Client: What chemical problem does this site on the B3 domain-containing protein from Quillaja saponaria pose for an antibody Fv?

Consultant: It mixes greasy side chains and strand backbone with acidic and basic groups, so a binder has to cover nonpolar surface while satisfying the polar atoms beside it. All structures and binding effects here are computed, not measured.

Client: These are the sequences, numbered sequentially along each chain, with HC for heavy and LC for light.

Target: MSTKIIIFKKKLSYADVKHKLHLPSRPQKKYLPQIAERCNYVDFDVQYGDEQNKHTFRLKLRYGISDPYKRAVISRGWRQVARDKGFREGDELIFYKVEGDCVNFKFEVLRKMMFFGQEIWGTCLGA

Starting Fv: VH: QVQLVQSGGEVKKPGASVKVSCKASGYDVLNLFISWVRQAPGQGLEWMGWIRLKSGATNYEQKFQGRVTMTTDTSTGTAYMELRSLTSDDTAVYYCARIHVYPVDDDVYLIMDVWGQGTTVTVSS VL: DIQLTQSPDSLAVSLGERATINCKSSQSFVYSSNGKSFFAWYQQKPGQPPKLLIYWDSTLYSGVPDRFSGSGSGTDFTLTISSLQAEDVAVYYCQQEDDGDFTFGGGTKVDIK

Here is the predicted structure of the unmutated complex.
């Protein structure tokens, strides 16, 4: 199996969970969904972890700033997935691709839990 | 990808002990929980307990409490299951399996998704 | 203690026909807000370790053909193979997880008629 290419990681904020996923300041931009010239958004398909079904998200850039990715957001379908999967403030999101798979974007949301006195991090399944 | 490779088969006499090993390889293996499941000839699956490789923390099924000891060697990523005071009823194939852990709301859900090849233990006089 | 009772103990199904396996739990207590049970199905072919098919009562594990499906609620759970293939000849086990403890059903042997 190929290695994960991590495009960005972030700790989810309240606003991320309830509204739109805000990109962190330093994503690996060359691996982000590509936006056509003179457009400020792109719609793209994404898989959650190893689930086969796909979700469609929108990457939207901010107009009128020198680094348009600085305040970029992911929307369209995000809020519904966050609700369905039960994401929470403080969960850690990893957005990535798999090396050798040129077409699929993926993400996981990890939660820290205590289980039998043990600290674990696991991918959230749902609400 | 996580892979689990178990030690070879063993023949034991009643009253003896057996210690089966399960070596985990792959990404982040020390954070794994390793489950032990056995299967007597022609019978179903029987869960024995689990251990976390990193810490050695255990949870034993009630039937085996007092007879089973699970341990780890973190330097090699290996889990061990020792079963004592063997009888012919302990003749079985012993499997190790990776436990994958999922948060579900405030609960923790466990699945056994990657299995070792099995170790046959025969107890005969 | 949770006990899982599978039925039937064995069944023979013609190629391409539907196979249905039932599993009944002795207790219906789940402290999950989503209403789903921590329930799984495994396939075991002769001489091989078990293989996970379905988890979280109805979620298909990676790489498992979509002719397999899980359903049910409360105490009654069902594994369905919509169109039996020769490679599906195996023993099938249900399994419930409760607070770190695993319980397996007794198994159902599926053969081609």
């Amino acid at each position: 199996m190929s290695t994960k290419i991590i495009i960005f990681k972030k700790k989810l904020s309240y606003a991320d969970v309830k509204h739109k996923l805000h990109l962190p300041s330093r994503p690996q931009k060359k691996y982000l969904p590509q936006i056509a010239e003179r457009c400020n958004y792109v719609d793209f398909d994404v898989q959650y972890g190893d689930e086969q079904n796909k979700h469609t998200f929108r990457l939207k850039l901010r107009y009128g700033i020198s680094d348009p990715y600085k305040r970029a957001v992911i929307s369209r379908g995000w809020r519904q997935v966050a609700r369905d999967k039960g994401f929470r403030e403080g969960d850690e999101l990893i957005f990535y691709k798999v090396e050798g798979d040129c077409v699929n974007f993926k993400f996981e949301v990890l939660r820290k839990m205590m289980f039998f006195g043990q600290e674990i991090w696991g991918t959230c399944l749902g609400a | 990808q996580v892979q689990l490779v178990q030690s070879g088969g063993e023949v034991k006499k009643p009253g003896a002990s057996v210690k089966v090993s399960c070596k985990a390889s792959g990404y982040d293996v020390l954070n794994l929980f390793i489950s032990w499941v056995r299967q007597a000839p022609g019978q179903g699956l029987e869960w024995m307990g689990w251990i976390r490789l990193k810490s050695g923390a255990t949870n034993y099924e009630q039937k085996f409490q007092g007879r089973v000891t699970m341990t780890t060697d973190t330097s090699t990523g290996t889990a061990y299951m020792e079963l004592r005071s063997l009888t012919s009823d302990d003749t079985a194939v012993y499997y190790c399996a990776r436990i994958h852990v999922y948060p579900v709301d405030d609960d923790v859900y466990l699945i056994m998704d990657v299995w070792g090849q099995g170790t046959t233990v025969t107890v005969s006089s | 203690d949770i006990q899982l009772t599978q039925s039937p103990d064995s069944l023979a199904v013609s190629l391409g026909e539907r196979a249905t396996i039932n599993c009944k739990s002795s207790q219906s207590f789940v402290y999950s807000s989503n209403g789903k049970s921590f329930f799984a199905w495994y396939q075991q072919k002769p001489g091989q370790p078990p293989k996970l098919l379905i988890y979280w009562d109805s979620t298909l594990y990676s790489g498992v053909p979509d002719r397999f499906s899980g359903s049910g609620s409360g105490t009654d759970f069902t594994l369905t193979i919509s169109s039996l293939q020769a490679e599906d000849v195996a023993v099938y086990y249900c399994q419930q997880e409760d607070d770190g403890d695993f319980t397996f059903g007794g198994g159902t042997k599926v053969d081609i008629k």

The best design so far serves as the template. Can the LC F38Y variant out-bind it?

Consultant: No, it is predicted to fall short. LC Phe38 in CDR-L1 has no lasting target contact, yet adding a hydroxyl leaves the binding arrangement uncertain. The contacts do not explain why.

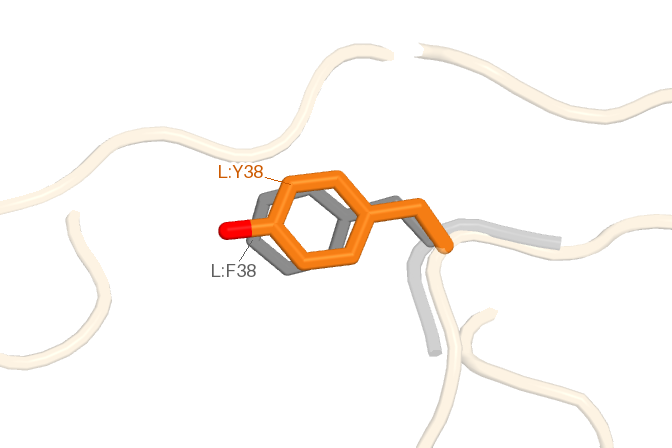
LC F38Y has no target residue near enough to draw; close-ups show the old side chain in gray, the new in orange and target residues in blue. Only one of the repeated predictions is pictured each time, with dashes for its possible hydrogen bonds; some don't hold up in repeat predictions, and the text doesn't count them.

Client: Does HC D105P compromise recognition of the target?

Consultant: Yes, predicted recognition suffers badly. HC Asp105 in CDR-H3 hydrogen-bonds through its backbone to target Arg111 and rests against Ala127. The variant cannot be placed reliably, perhaps because proline restricts the loop's shape and removes a backbone NH.

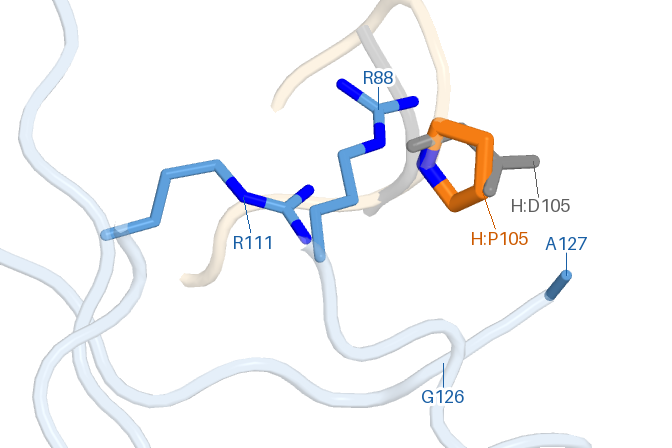
HC D105P with target Arg88, Arg111, Gly126 and Ala127.

Client: I need a binder at least as good as the template. Does HC P103H+D105Q+V108K with LC N34Y clear that bar?

Consultant: No, it is predicted to fall far short. In the template, HC Pro103 nestles among target Arg111, Met113, Gly122 and Cys124, HC Val108 covers Met113, Phe115 and Ile120, and HC Asp105 and LC Asn34 meet Ala127. No dependable arrangement emerges for the variant. Crowding or a charge on greasy surface could be responsible, but neither is isolated.

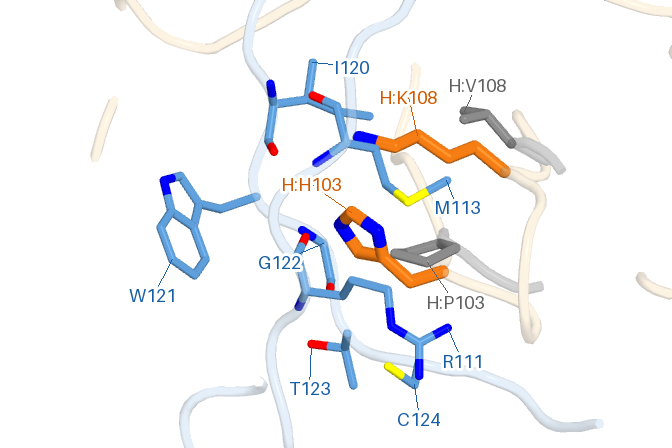
HC V108K and P103H, overlaid on the template's pose, with target Arg111, Met113 and Ile120 through Cys124.

Client: Is HC R52K+D105P an upgrade?

Consultant: No, a large predicted downgrade, with no clear binding mode. HC Arg52 in CDR-H2 lies against target Gln118 and hydrogen-bonds to the Glu119 backbone. Lysine keeps the charge with less reach, but D105P is very damaging alone, so lysine cannot be judged.

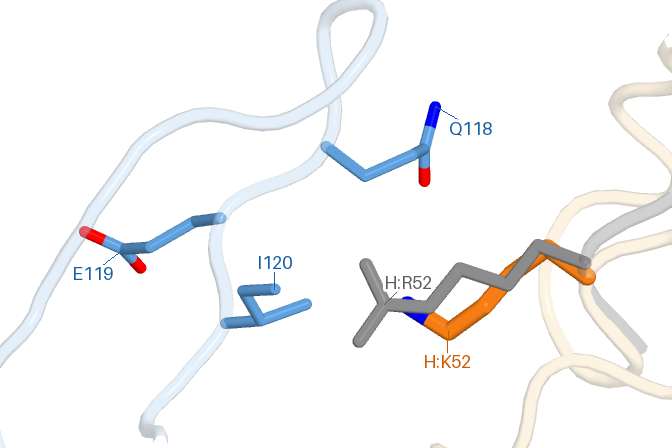
HC R52K with target Gln118, Glu119 and Ile120.

Client: Tell me whether HC F33S+V101I+Y102P with LC D99P gains or loses affinity.

Consultant: It loses a great deal of predicted affinity, and its placement is unresolved. In the template, HC Phe33 covers target Phe115 and Ile120, HC Val101 meets Ile120, HC Tyr102 lies on Thr123 and Leu125, and LC Asp99 grazes Phe116. Removing aromatic cover and stiffening loops are both plausible causes.

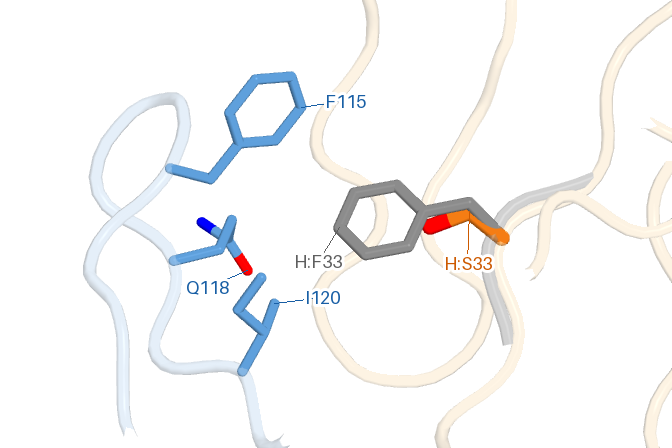
HC F33S, overlaid on the template's pose, with target Phe115, Gln118 and Ile120.

Client: If we introduce HC W50Q+S55L+Y102F+D107L, should we expect improvement?

Consultant: No, expect a steep decline, with no trustworthy model of the complex. Glutamine replaces the HC Trp50 ring lying against target Phe115 and Phe116, and leucine cannot reproduce the HC Ser55 side chain's hydrogen bonding near Gln118. HC Tyr102 also loses its hydroxyl, and HC Asp107, which brushes Met113, its charge. Their effects cannot be separated.

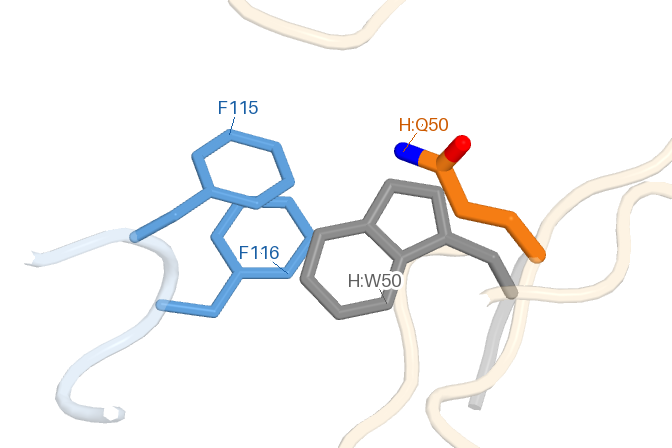
HC W50Q with target Phe115 and Phe116.

Client: Can HC D105G out-bind the template?

Consultant: Yes, it is predicted to, and it becomes the template. HC Gly105 keeps the hydrogen bond to target Arg111 and adds backbone pairing with Gly126 and Ala127. HC Pro103 gains contact with Thr123, while LC Asn34 leaves Ala127. Glycine's freedom probably lets the loop settle against the target's tail, which also fits proline's poor showing.

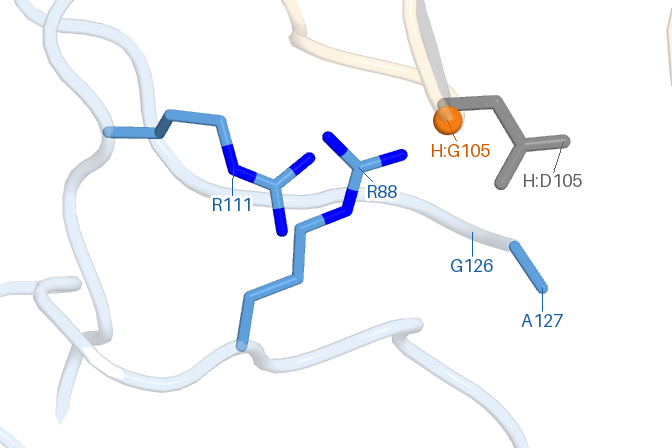
HC D105G with target Arg88, Arg111, Gly126 and Ala127.

Client: Does HC V104I compromise recognition?

Consultant: No, predicted recognition is essentially unaffected. Both side chains rest on target Leu125, and the extra carbon finds no new partner. Valine stays.

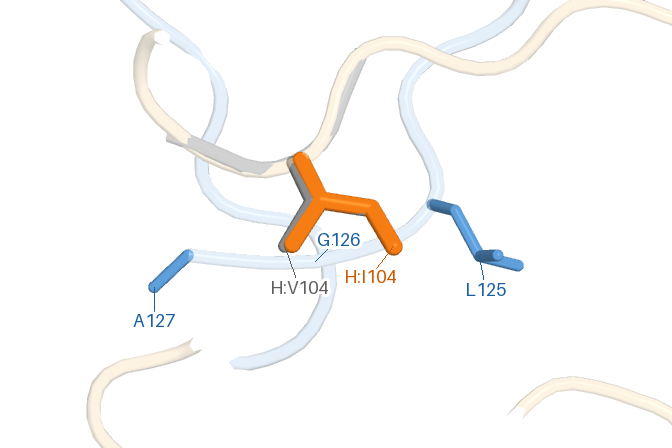
HC V104I with target Leu125, Gly126 and Ala127.

Client: Does HC H100R+V108I at least match the template?

Consultant: No, it is predicted to fall short. HC His100 has no stable contact, whereas arginine forms salt bridges with target Asp50 and Glu108, and LC Leu60 and Gly63 reach Gln52. However, HC Ile108 keeps Met113 and Phe115 while losing Ile120. Poorer nonpolar fit may outweigh the charge pairing, though neither substitution appears alone.

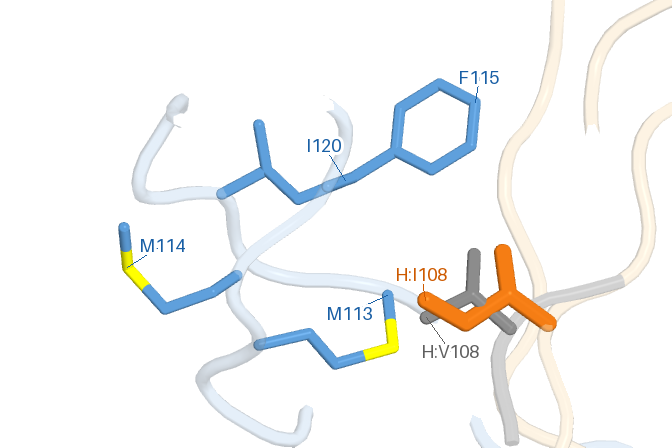
HC V108I with target Met113, Met114, Phe115 and Ile120.

Client: Is HC N31T+P103A an upgrade?

Consultant: Yes, a large predicted upgrade, and both substitutions enter the template. HC position 31 has no persistent contact either way. HC Ala103 gives up packing on target Thr123 and Cys124 but keeps its backbone bond to Leu125 and adds one to Thr123. HC His100 and Val101 also hydrogen-bond to Thr123, while HC Arg52 loses packing on Gln118. Alanine supplies the NH that proline lacks, plausibly improving strand pairing, but N31T may contribute too.

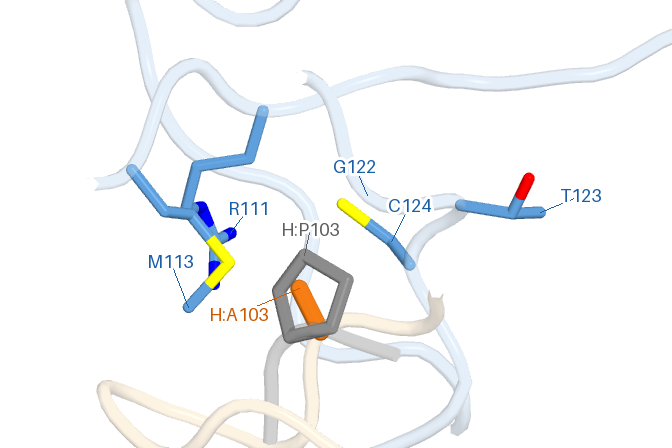
HC P103A with target Arg111, Met113, Gly122, Thr123 and Cys124.

Client: Does HC G26L+Y102R with LC S62G+D99S gain or lose affinity?

Consultant: Neither; predicted affinity is about unchanged, so the template stays. HC Leu26 makes fuller contact with target Met1, and HC Arg102 keeps Thr123 and Leu125 while forming a salt bridge with Asp50. LC Gly62 retains the backbone bond to Asp50 but loses packing there, and LC Ser99 only skims Phe116. The gains and losses may cancel.

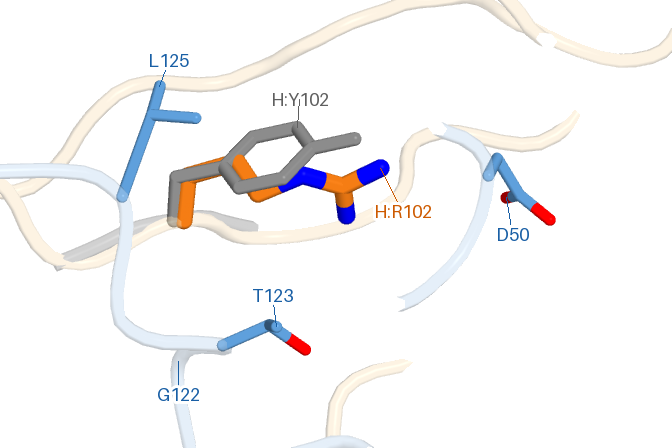
HC Y102R with target Asp50, Gly122, Thr123 and Leu125.

Client: Should we expect improvement from HC Y102R+G105D?

Consultant: No, expect a decline. Here HC Arg102 touches only target Leu125. HC Asp105 gains a salt bridge with Arg88 but loses backbone pairing with Gly126, and LC contacts with Glu51 and Gln52 disappear. Undoing the helpful glycine is a likely cause, although arginine may share the cost.

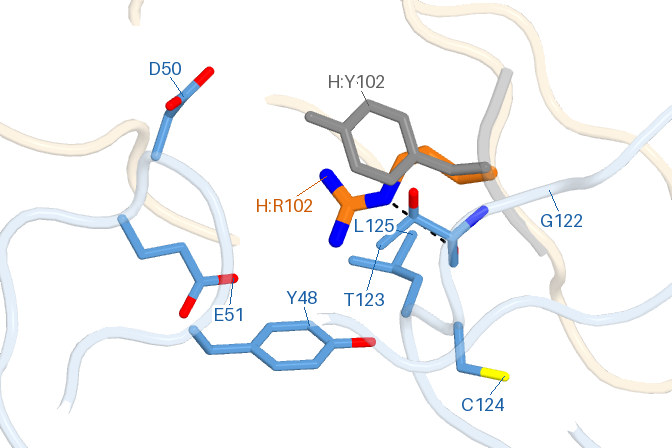
HC Y102R with target Asp50, Glu51, Thr123 and Leu125 among its neighbors.

Client: Can HC D28H+R52Y+H100R with LC T59K out-bind the template?

Consultant: Yes, it is predicted to, and all these substitutions carry forward. HC Tyr52 trades arginine's hydrogen bonds for packing on target Gln118 and Ile120. HC Arg100 exchanges a hydrogen bond to Thr123 for salt bridges with Asp50 and Glu108. LC Lys59 in CDR-L2 adds a salt bridge with Glu51 and contact with Leu125, despite sitting near Lys85. HC position 28 has no steady partner before or after. Better charge matching may help, but H100R also appears in a weaker variant, so no substitution earns sole credit.

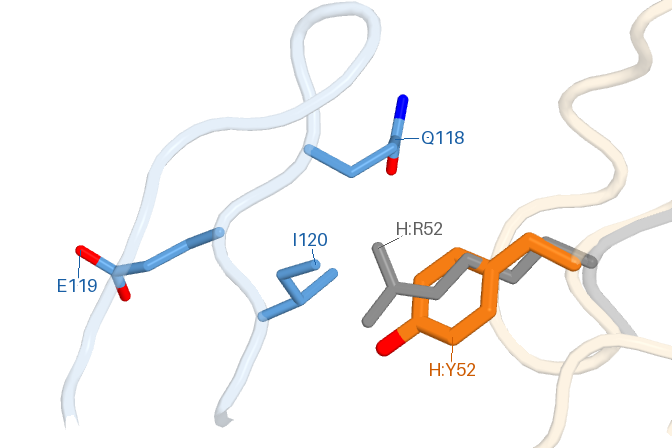
HC R52Y with target Gln118, Glu119 and Ile120.

Client: Does HC A57P+D106E with LC W56L+G100S compromise recognition?

Consultant: Yes, predicted recognition weakens. HC Pro57 loses alanine's contact with target Gln118, and LC Leu56 keeps Leu125 but no longer covers Gly126. HC Glu106 preserves the Arg88 salt bridge. LC Ser100 settles against Phe115 while HC Leu110 leaves it. Reduced surface coverage may explain the combined loss.

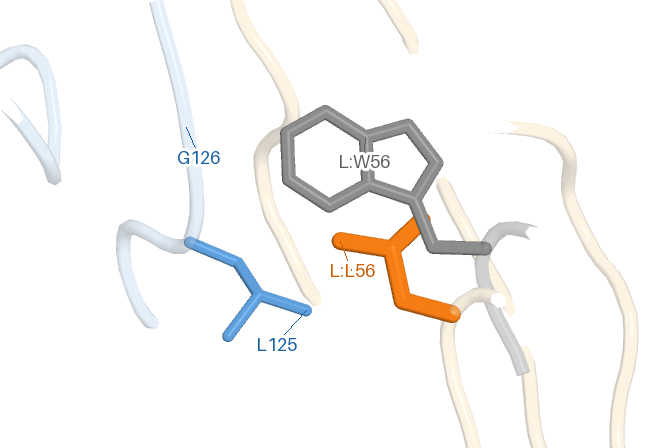
LC W56L with target Leu125 and Gly126.

Client: Is HC Y27Q at least as good as the template?

Consultant: Yes, it roughly matches it in the predictions, and the template stays. HC Tyr27 in CDR-H1 leans on target Lys4, whereas glutamine only brushes Ser2 and Lys4. That packing seems to matter little.

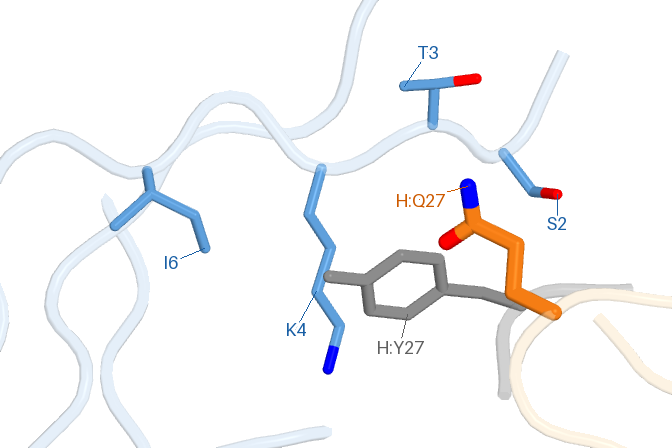
HC Y27Q with target Ser2, Thr3, Lys4 and Ile6.

Client: Which design is best overall?

Consultant: The one carrying HC D28H+N31T+R52Y+H100R+P103A+D105G and LC T59K. It is predicted to bind far better than the starting Fv, with a confidently modelled interface.

Final Fv: VH: QVQLVQSGGEVKKPGASVKVSCKASGYHVLTLFISWVRQAPGQGLEWMGWIYLKSGATNYEQKFQGRVTMTTDTSTGTAYMELRSLTSDDTAVYYCARIRVYAVGDDVYLIMDVWGQGTTVTVSS VL: DIQLTQSPDSLAVSLGERATINCKSSQSFVYSSNGKSFFAWYQQKPGQPPKLLIYWDSKLYSGVPDRFSGSGSGTDFTLTISSLQAEDVAVYYCQQEDDGDFTFGGGTKVDIK

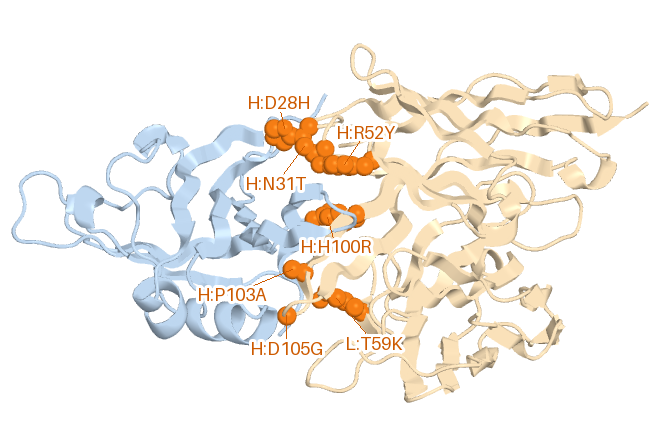
The whole final complex, with the target pale blue, the binder pale orange and side chains that differ from the start as orange spheres.

Client: What does this target want from a binder?

Consultant: The predictions favor a CDR-H3 that pairs its backbone with target Thr123, Leu125 and Gly126. Glycine at HC 105 is the one gain traced to a single substitution; alanine at HC 103 belongs to the largest step forward.

They also favor keeping nonpolar cover: HC Phe33, Trp50, Tyr52 and Val108 over the target's Met113, Phe115, Phe116 and Ile120 patch, and HC Tyr102 and Val104 with LC Trp56 around Leu125. Around that, the favored design sets HC Arg100 against Asp50 and Glu108, LC Lys59 against Glu51, and HC Asp106 against Arg88, though much of this support comes from combined changes.

They argue against proline at HC 105 and tyrosine at LC 38 and, less certainly, against stripping aromatic rings from the nonpolar patch or enlarging HC 103 and 108. An added salt bridge does not by itself promise better predicted binding.